The target was the tRNA threonylcarbamoyladenosine biosynthesis protein TsaE from an Omnitrophica bacterium.

Target sequence: MIFVSHSERQTRMLAKKIAALLKLGDIICLTGDLGSGKTVFTKGIAWGLGIAPEKIVSPTFVLLRQYEQSRIPLFHFDLYRVAHSRQISEVGYEEYMFDAGVTVVEWAERLGVLMPESYLKISLRIVSDKSRALTFTARGNRYSALLRQLHAIIKP

Starting minibinder sequence: MSELERAYAEYKKGYRAMMKVFRTPKRKLRKRIAELEREIAAGEPGAAEKGEEVARLRGEIAPYQSILDPALDEAVEMKKRVEAEQRRRARQ

Every structure and outcome here reflects a computed view of the interface, and none was measured in a laboratory.

The first candidate, Y15V+R30N, was predicted to bind far more weakly than the starting design and was dropped. On the binder's first helix, Tyr15 had rested against target Leu114, while Arg30 had formed a salt bridge with target Glu95 and a hydrogen bond to the backbone of Glu90. The mutant could not be placed reliably on the target. Shorter side chains may have failed to reach these partners, but the effects of the two mutations could not be separated.

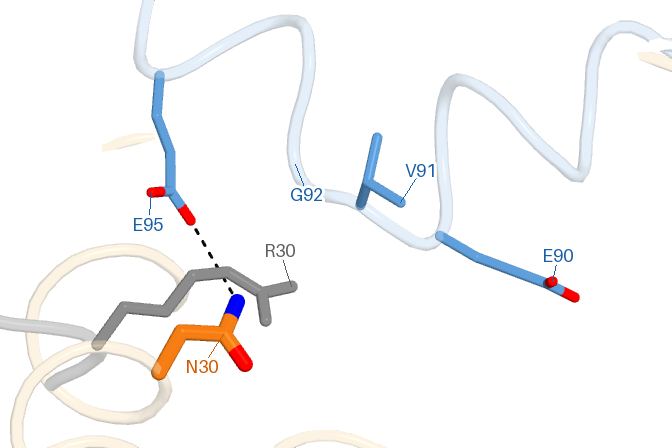
R30N near target Glu90, Val91, Gly92 and Glu95, with the old side chain in gray, the new one in orange and target residues in blue. Dashes in these pictures mark polar contacts in a single prediction; a bond that most other predictions lack is treated as absent in the text.

K79R, on the second helix, left the modelled interaction about as strong as before. Binder Lys79 had lain against target Val113, and arginine kept that contact while also reaching Gly112. Spreading the same positive charge over a broader group brought no evident benefit, so the starting sequence remained the working design.

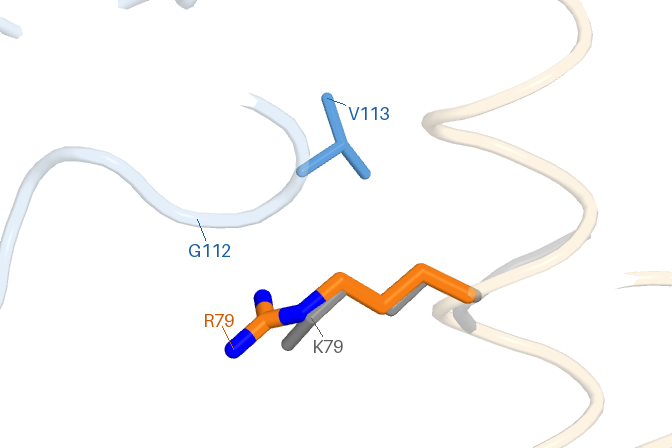
K79R beside target Gly112 and Val113.

R16F+D69L was predicted to stabilize the complex and became the working design. On the first helix, Arg16 had made a salt bridge with target Glu117 and a hydrogen bond to the Met115 backbone. Phe16 exchanged these for nonpolar contacts with target Phe98, Leu114 and Pro116. On the second helix, Asp69 had paired with target Arg86 but sat near the like charge of Glu90, whereas Leu69 lay against both. Covering a hydrophobic patch and relieving repulsion were both plausible gains, although neither was tested alone.

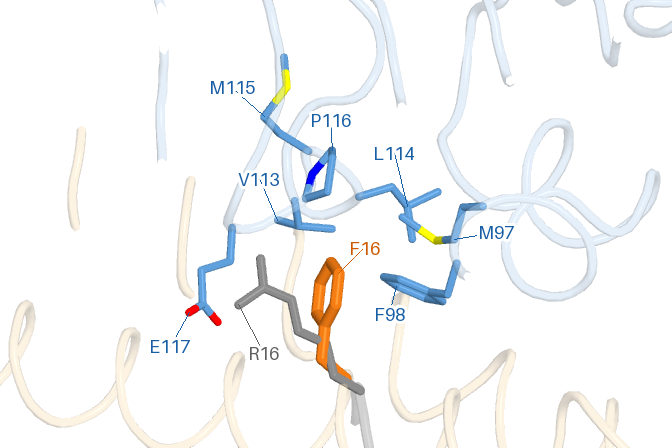
R16F among target Phe98, Leu114, Met115, Pro116 and Glu117.

With F16N+L69V, the modelled interaction became much weaker, and the pair was discarded. Binder Asn16 formed a hydrogen bond to target Glu117 but gave up the ring's contacts with Phe98, Leu114 and Pro116. The shorter Val69 still met target Arg86 but no longer reached Glu90. The new polar contact apparently could not repay the packing lost across both sites.

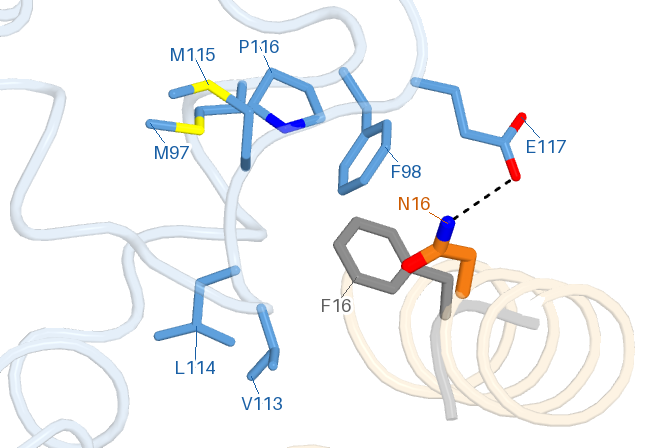
F16N with target Phe98, Leu114, Pro116 and Glu117.

F16Y+R30L was predicted to destabilize the complex severely and was not kept. It added a hydroxyl to the binder ring facing target Phe98, Leu114 and Pro116, and removed the charge that paired with target Glu95. Either change could have been costly, but no dependable arrangement of the complex emerged to show what the new side chains did.

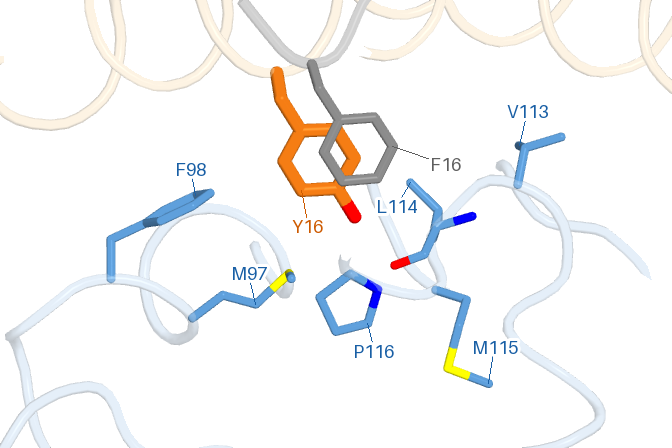
F16Y near target Met97, Phe98, Leu114 and Pro116.

A47S made no appreciable difference to predicted binding. Neither alanine nor serine at this second-helix position kept up any contact with the target, which probably explained the indifference. Elsewhere, binder Met19 lost its contact with target Met97 at no apparent cost. The working design retained Ala47.

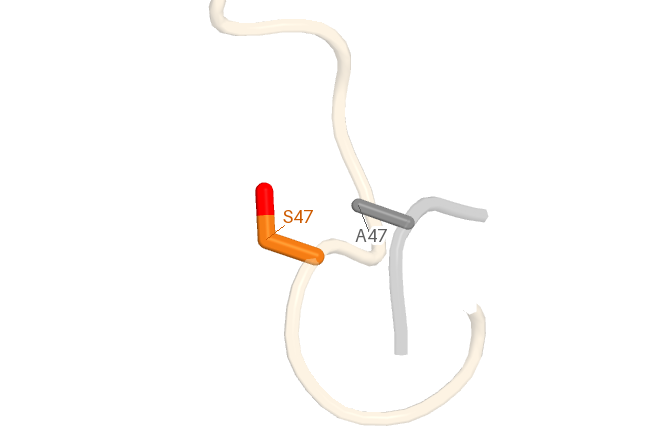
A47S, with no target residue near enough to be drawn.

The candidate F16Y+M19F+L68M was predicted to bind much more weakly and was set aside. Tyr16 made a hydrogen bond to the backbone of target Leu114 in place of phenylalanine's nonpolar contacts. Binder Met19 had touched target Glu94, Met97 and Phe98, and Phe19 traded Met97 for Glu95. On the second helix, Leu68 had only grazed target Glu94, and Met68 found no lasting partner. Lost packing at position 16 was a reasonable suspect, though the other mutations may have contributed.

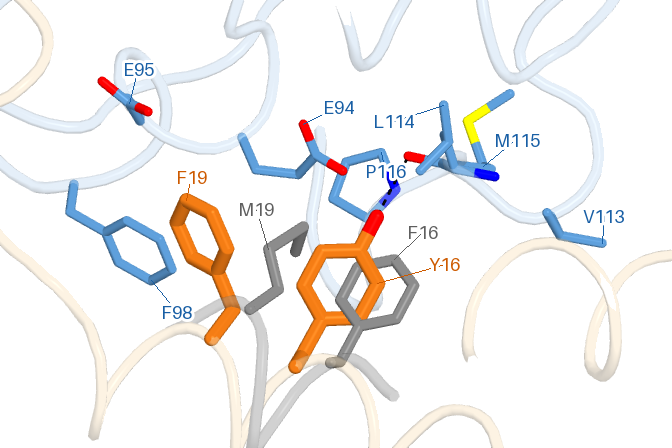
F16Y+M19F with target Glu94, Glu95, Phe98, Leu114 and Pro116.

After K20H, the computed strength of the interaction was essentially unchanged. Lys20, on the binder's first helix, had no consistent partner, while histidine settled against target Phe98. A ring is a natural neighbour for another ring, but this contact seemed to add little, and the mutation was not adopted on its own.

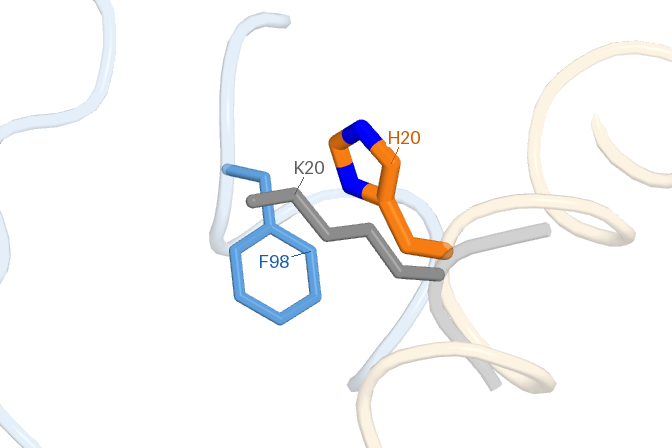
K20H beside target Phe98.

K12R was predicted neither to stabilize nor to destabilize the complex. Lys12, also on the first helix, had leaned on target Val113, whereas arginine formed hydrogen bonds to the backbone of Val113 and Met115. Such bonds replace ones that both partners could make with water, which may be why the exchange came out even. Lys12 stayed.

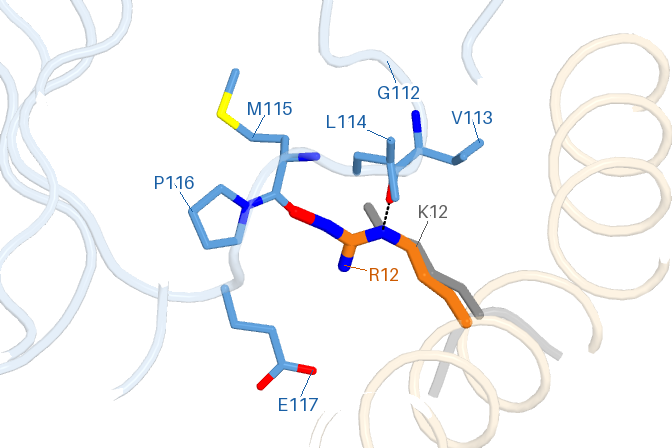
K12R along the target stretch from Gly112 to Glu117.

Y15I+F16M+A75F greatly weakened the modelled interaction and was rejected. In the working design, Tyr15 met target Leu114, Phe16 covered Phe98, Leu114 and Pro116, and Ala75 on the second helix touched Val113. The candidate removed both neighbouring rings and put a bulky one at position 75. Its placement on the target was too uncertain to distinguish lost packing from crowding.

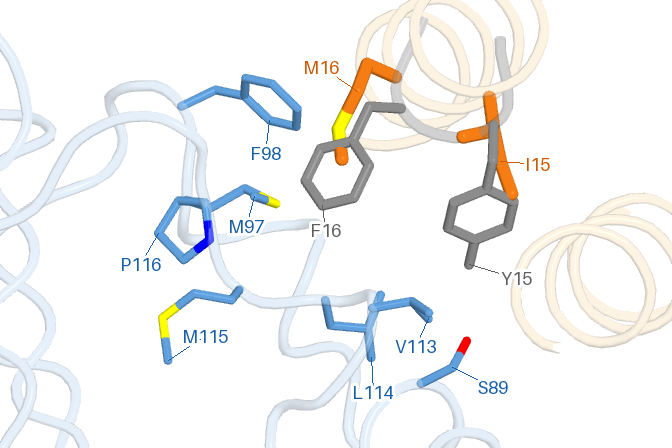
Y15I+F16M near target Ser89, Phe98, Leu114 and Pro116.

For R30A+L69I, the prediction was much weaker binding, so the working design stood. Ala30 lost the salt bridge to target Glu95 and only brushed that residue. Ile69 kept target Arg86 but lost Glu90, as valine had. The missing charge could have been responsible, as could a poorer fit of side chains that branch next to the backbone. A new contact between binder Lys13 and target Glu117 did not compensate.

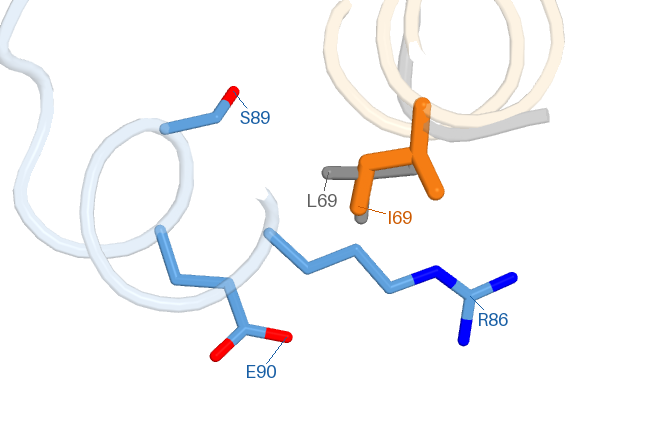
L69I with target Arg86, Ser89 and Glu90.

Y15F was predicted to bind more tightly and was carried forward. The ring remained against target Leu114, having shed only its hydroxyl. Around it, binder Phe16 gained a contact with target Met115, binder Met19 exchanged target Met97 for Leu114, and binder Leu72 regained target Arg86. The gain belonged to this single mutation, and a likely reading was that a wholly nonpolar ring let its neighbours settle better around Leu114.

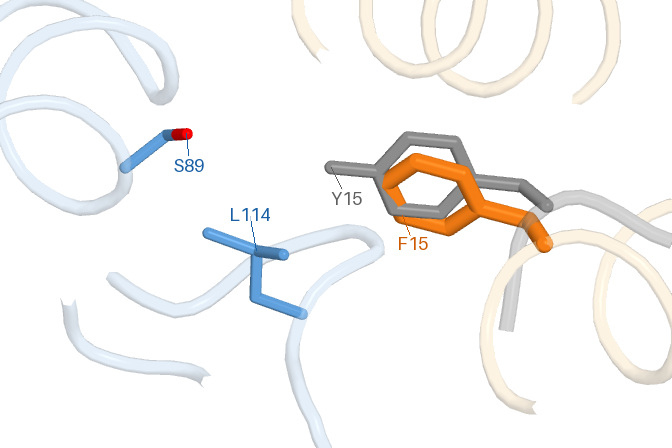
Y15F beside target Ser89 and Leu114.

F15W+F16M+R30K brought a large predicted destabilization and went no further. Trp15 still lay against target Leu114, and Lys30 preserved the salt bridge with target Glu95. Met16, however, merely skimmed the patch where Phe16 had engaged target Met97, Phe98, Leu114, Met115 and Pro116. Binder Arg27 also lost its packing against target Glu95, and binder Gln65 its hydrogen bond to target Ser89. The contacts suggested that a flexible chain was a poor substitute for the flat ring at position 16, without isolating it as the cause.

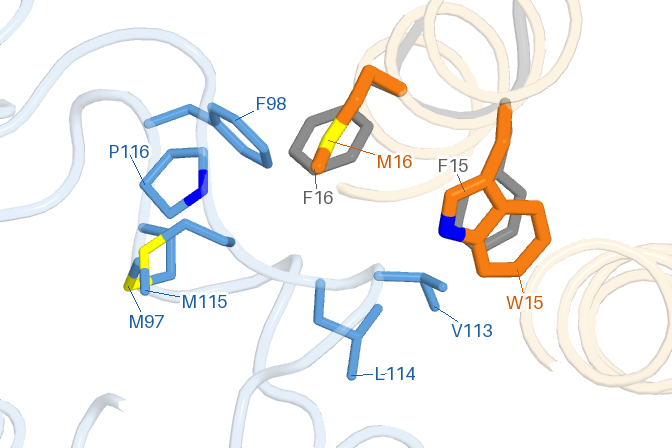
F15W+F16M among target Met97, Phe98, Leu114, Met115 and Pro116.

With K20H+A55K+A75L, the modelled interaction grew stronger, and all three mutations entered the working design. His20 lay against target Phe98, as Lys20 by then also did. Position 55, on the second helix, had no regular target partner before or after. Leu75 offered target Val113 a larger nonpolar surface than alanine had. Elsewhere, binder Lys12 gained a hydrogen bond to the target Val113 backbone and binder Lys26 gained packing against target Glu94, while Phe16 and Leu72 lost target Met115 and Arg86, respectively. Since K20H alone had been neutral earlier, fuller coverage of Val113 was an attractive but unproven explanation.

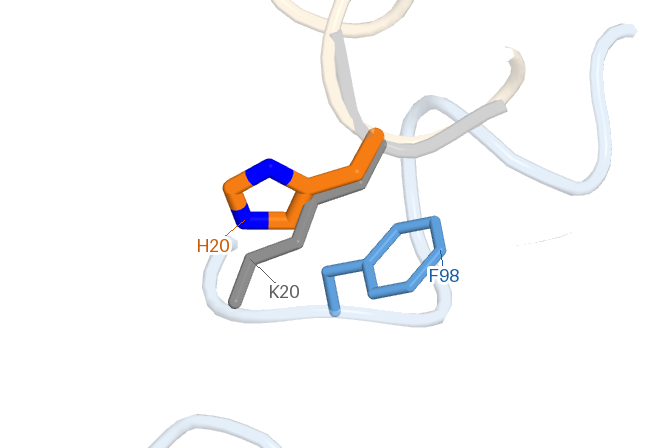
K20H next to target Phe98.

F16H was predicted to bind far more weakly, and Phe16 was retained. Histidine kept contact with target Leu114 and formed a hydrogen bond to the Val113 backbone, but lost Met97 and Pro116. Binder Lys12 also lost its hydrogen bonds to the target backbone at Val113 and Met115, and binder Met19 parted from target Phe98. Here position 16 alone accounted for the loss, probably because a smaller, polar ring could not cover the hydrophobic patch.

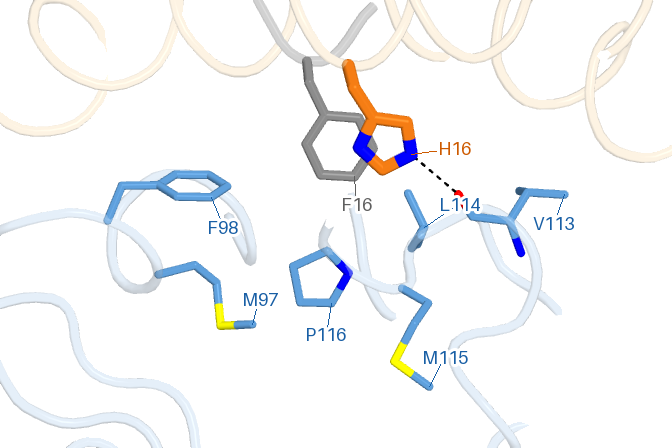
F16H with target Met97, Val113, Leu114 and Pro116.

The best design overall carried Y15F+R16F+K20H+A55K+D69L+A75L. Its interface was modelled with confidence, and it was predicted to bind far more tightly than the starting design.

Final sequence: MSELERAYAEYKKGFFAMMHVFRTPKRKLRKRIAELEREIAAGEPGAAEKGEEVKRLRGEIAPYQSILLPALDELVEMKKRVEAEQRRRARQ

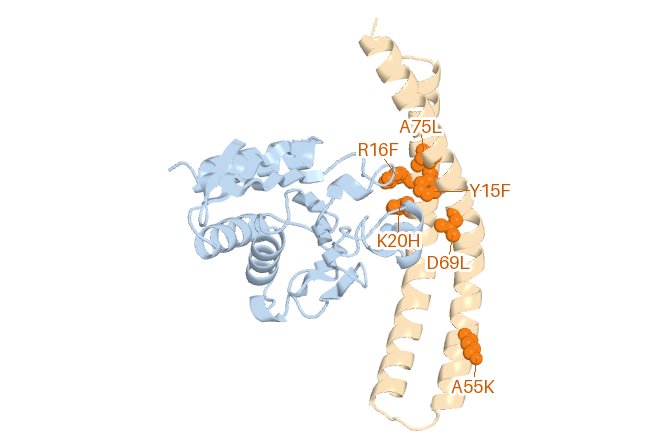
The whole final complex, with the target in pale blue, the binder in pale orange and the side chains that differ from the start as orange spheres.

Taken together, the predictions favored a binder that covered the target's nonpolar surface and met the adjacent acidic residues with positive charge. The clearest preference was for phenylalanine at binder position 16, against target Met97, Leu114 and Pro116, with binder Met19 and His20 at target Phe98. Phenylalanine was also favored over tyrosine at position 15, although it was not among the final design's main contacts. Binder Tyr8, Leu75, Val76 and Lys79 surrounded target Val113, Leu72 met target Leu114, and Lys12 bonded to the nearby target backbone. On the charged side, binder Arg23, Lys26, Arg27 and Arg30 paired with the target's cluster of Glu68, Glu94, Glu95 and Asp99, while target Arg86 accepted packing from Leu69 and a salt bridge from Asp73.

The predictions disfavored exchanging Phe16 for a polar or flexible side chain, even when a hydrogen bond was gained, though only histidine was tested alone. They also disfavored candidates that removed the ring at position 15, replaced Arg30, or put valine or isoleucine at position 69, but each of those cautions rested on combined mutations.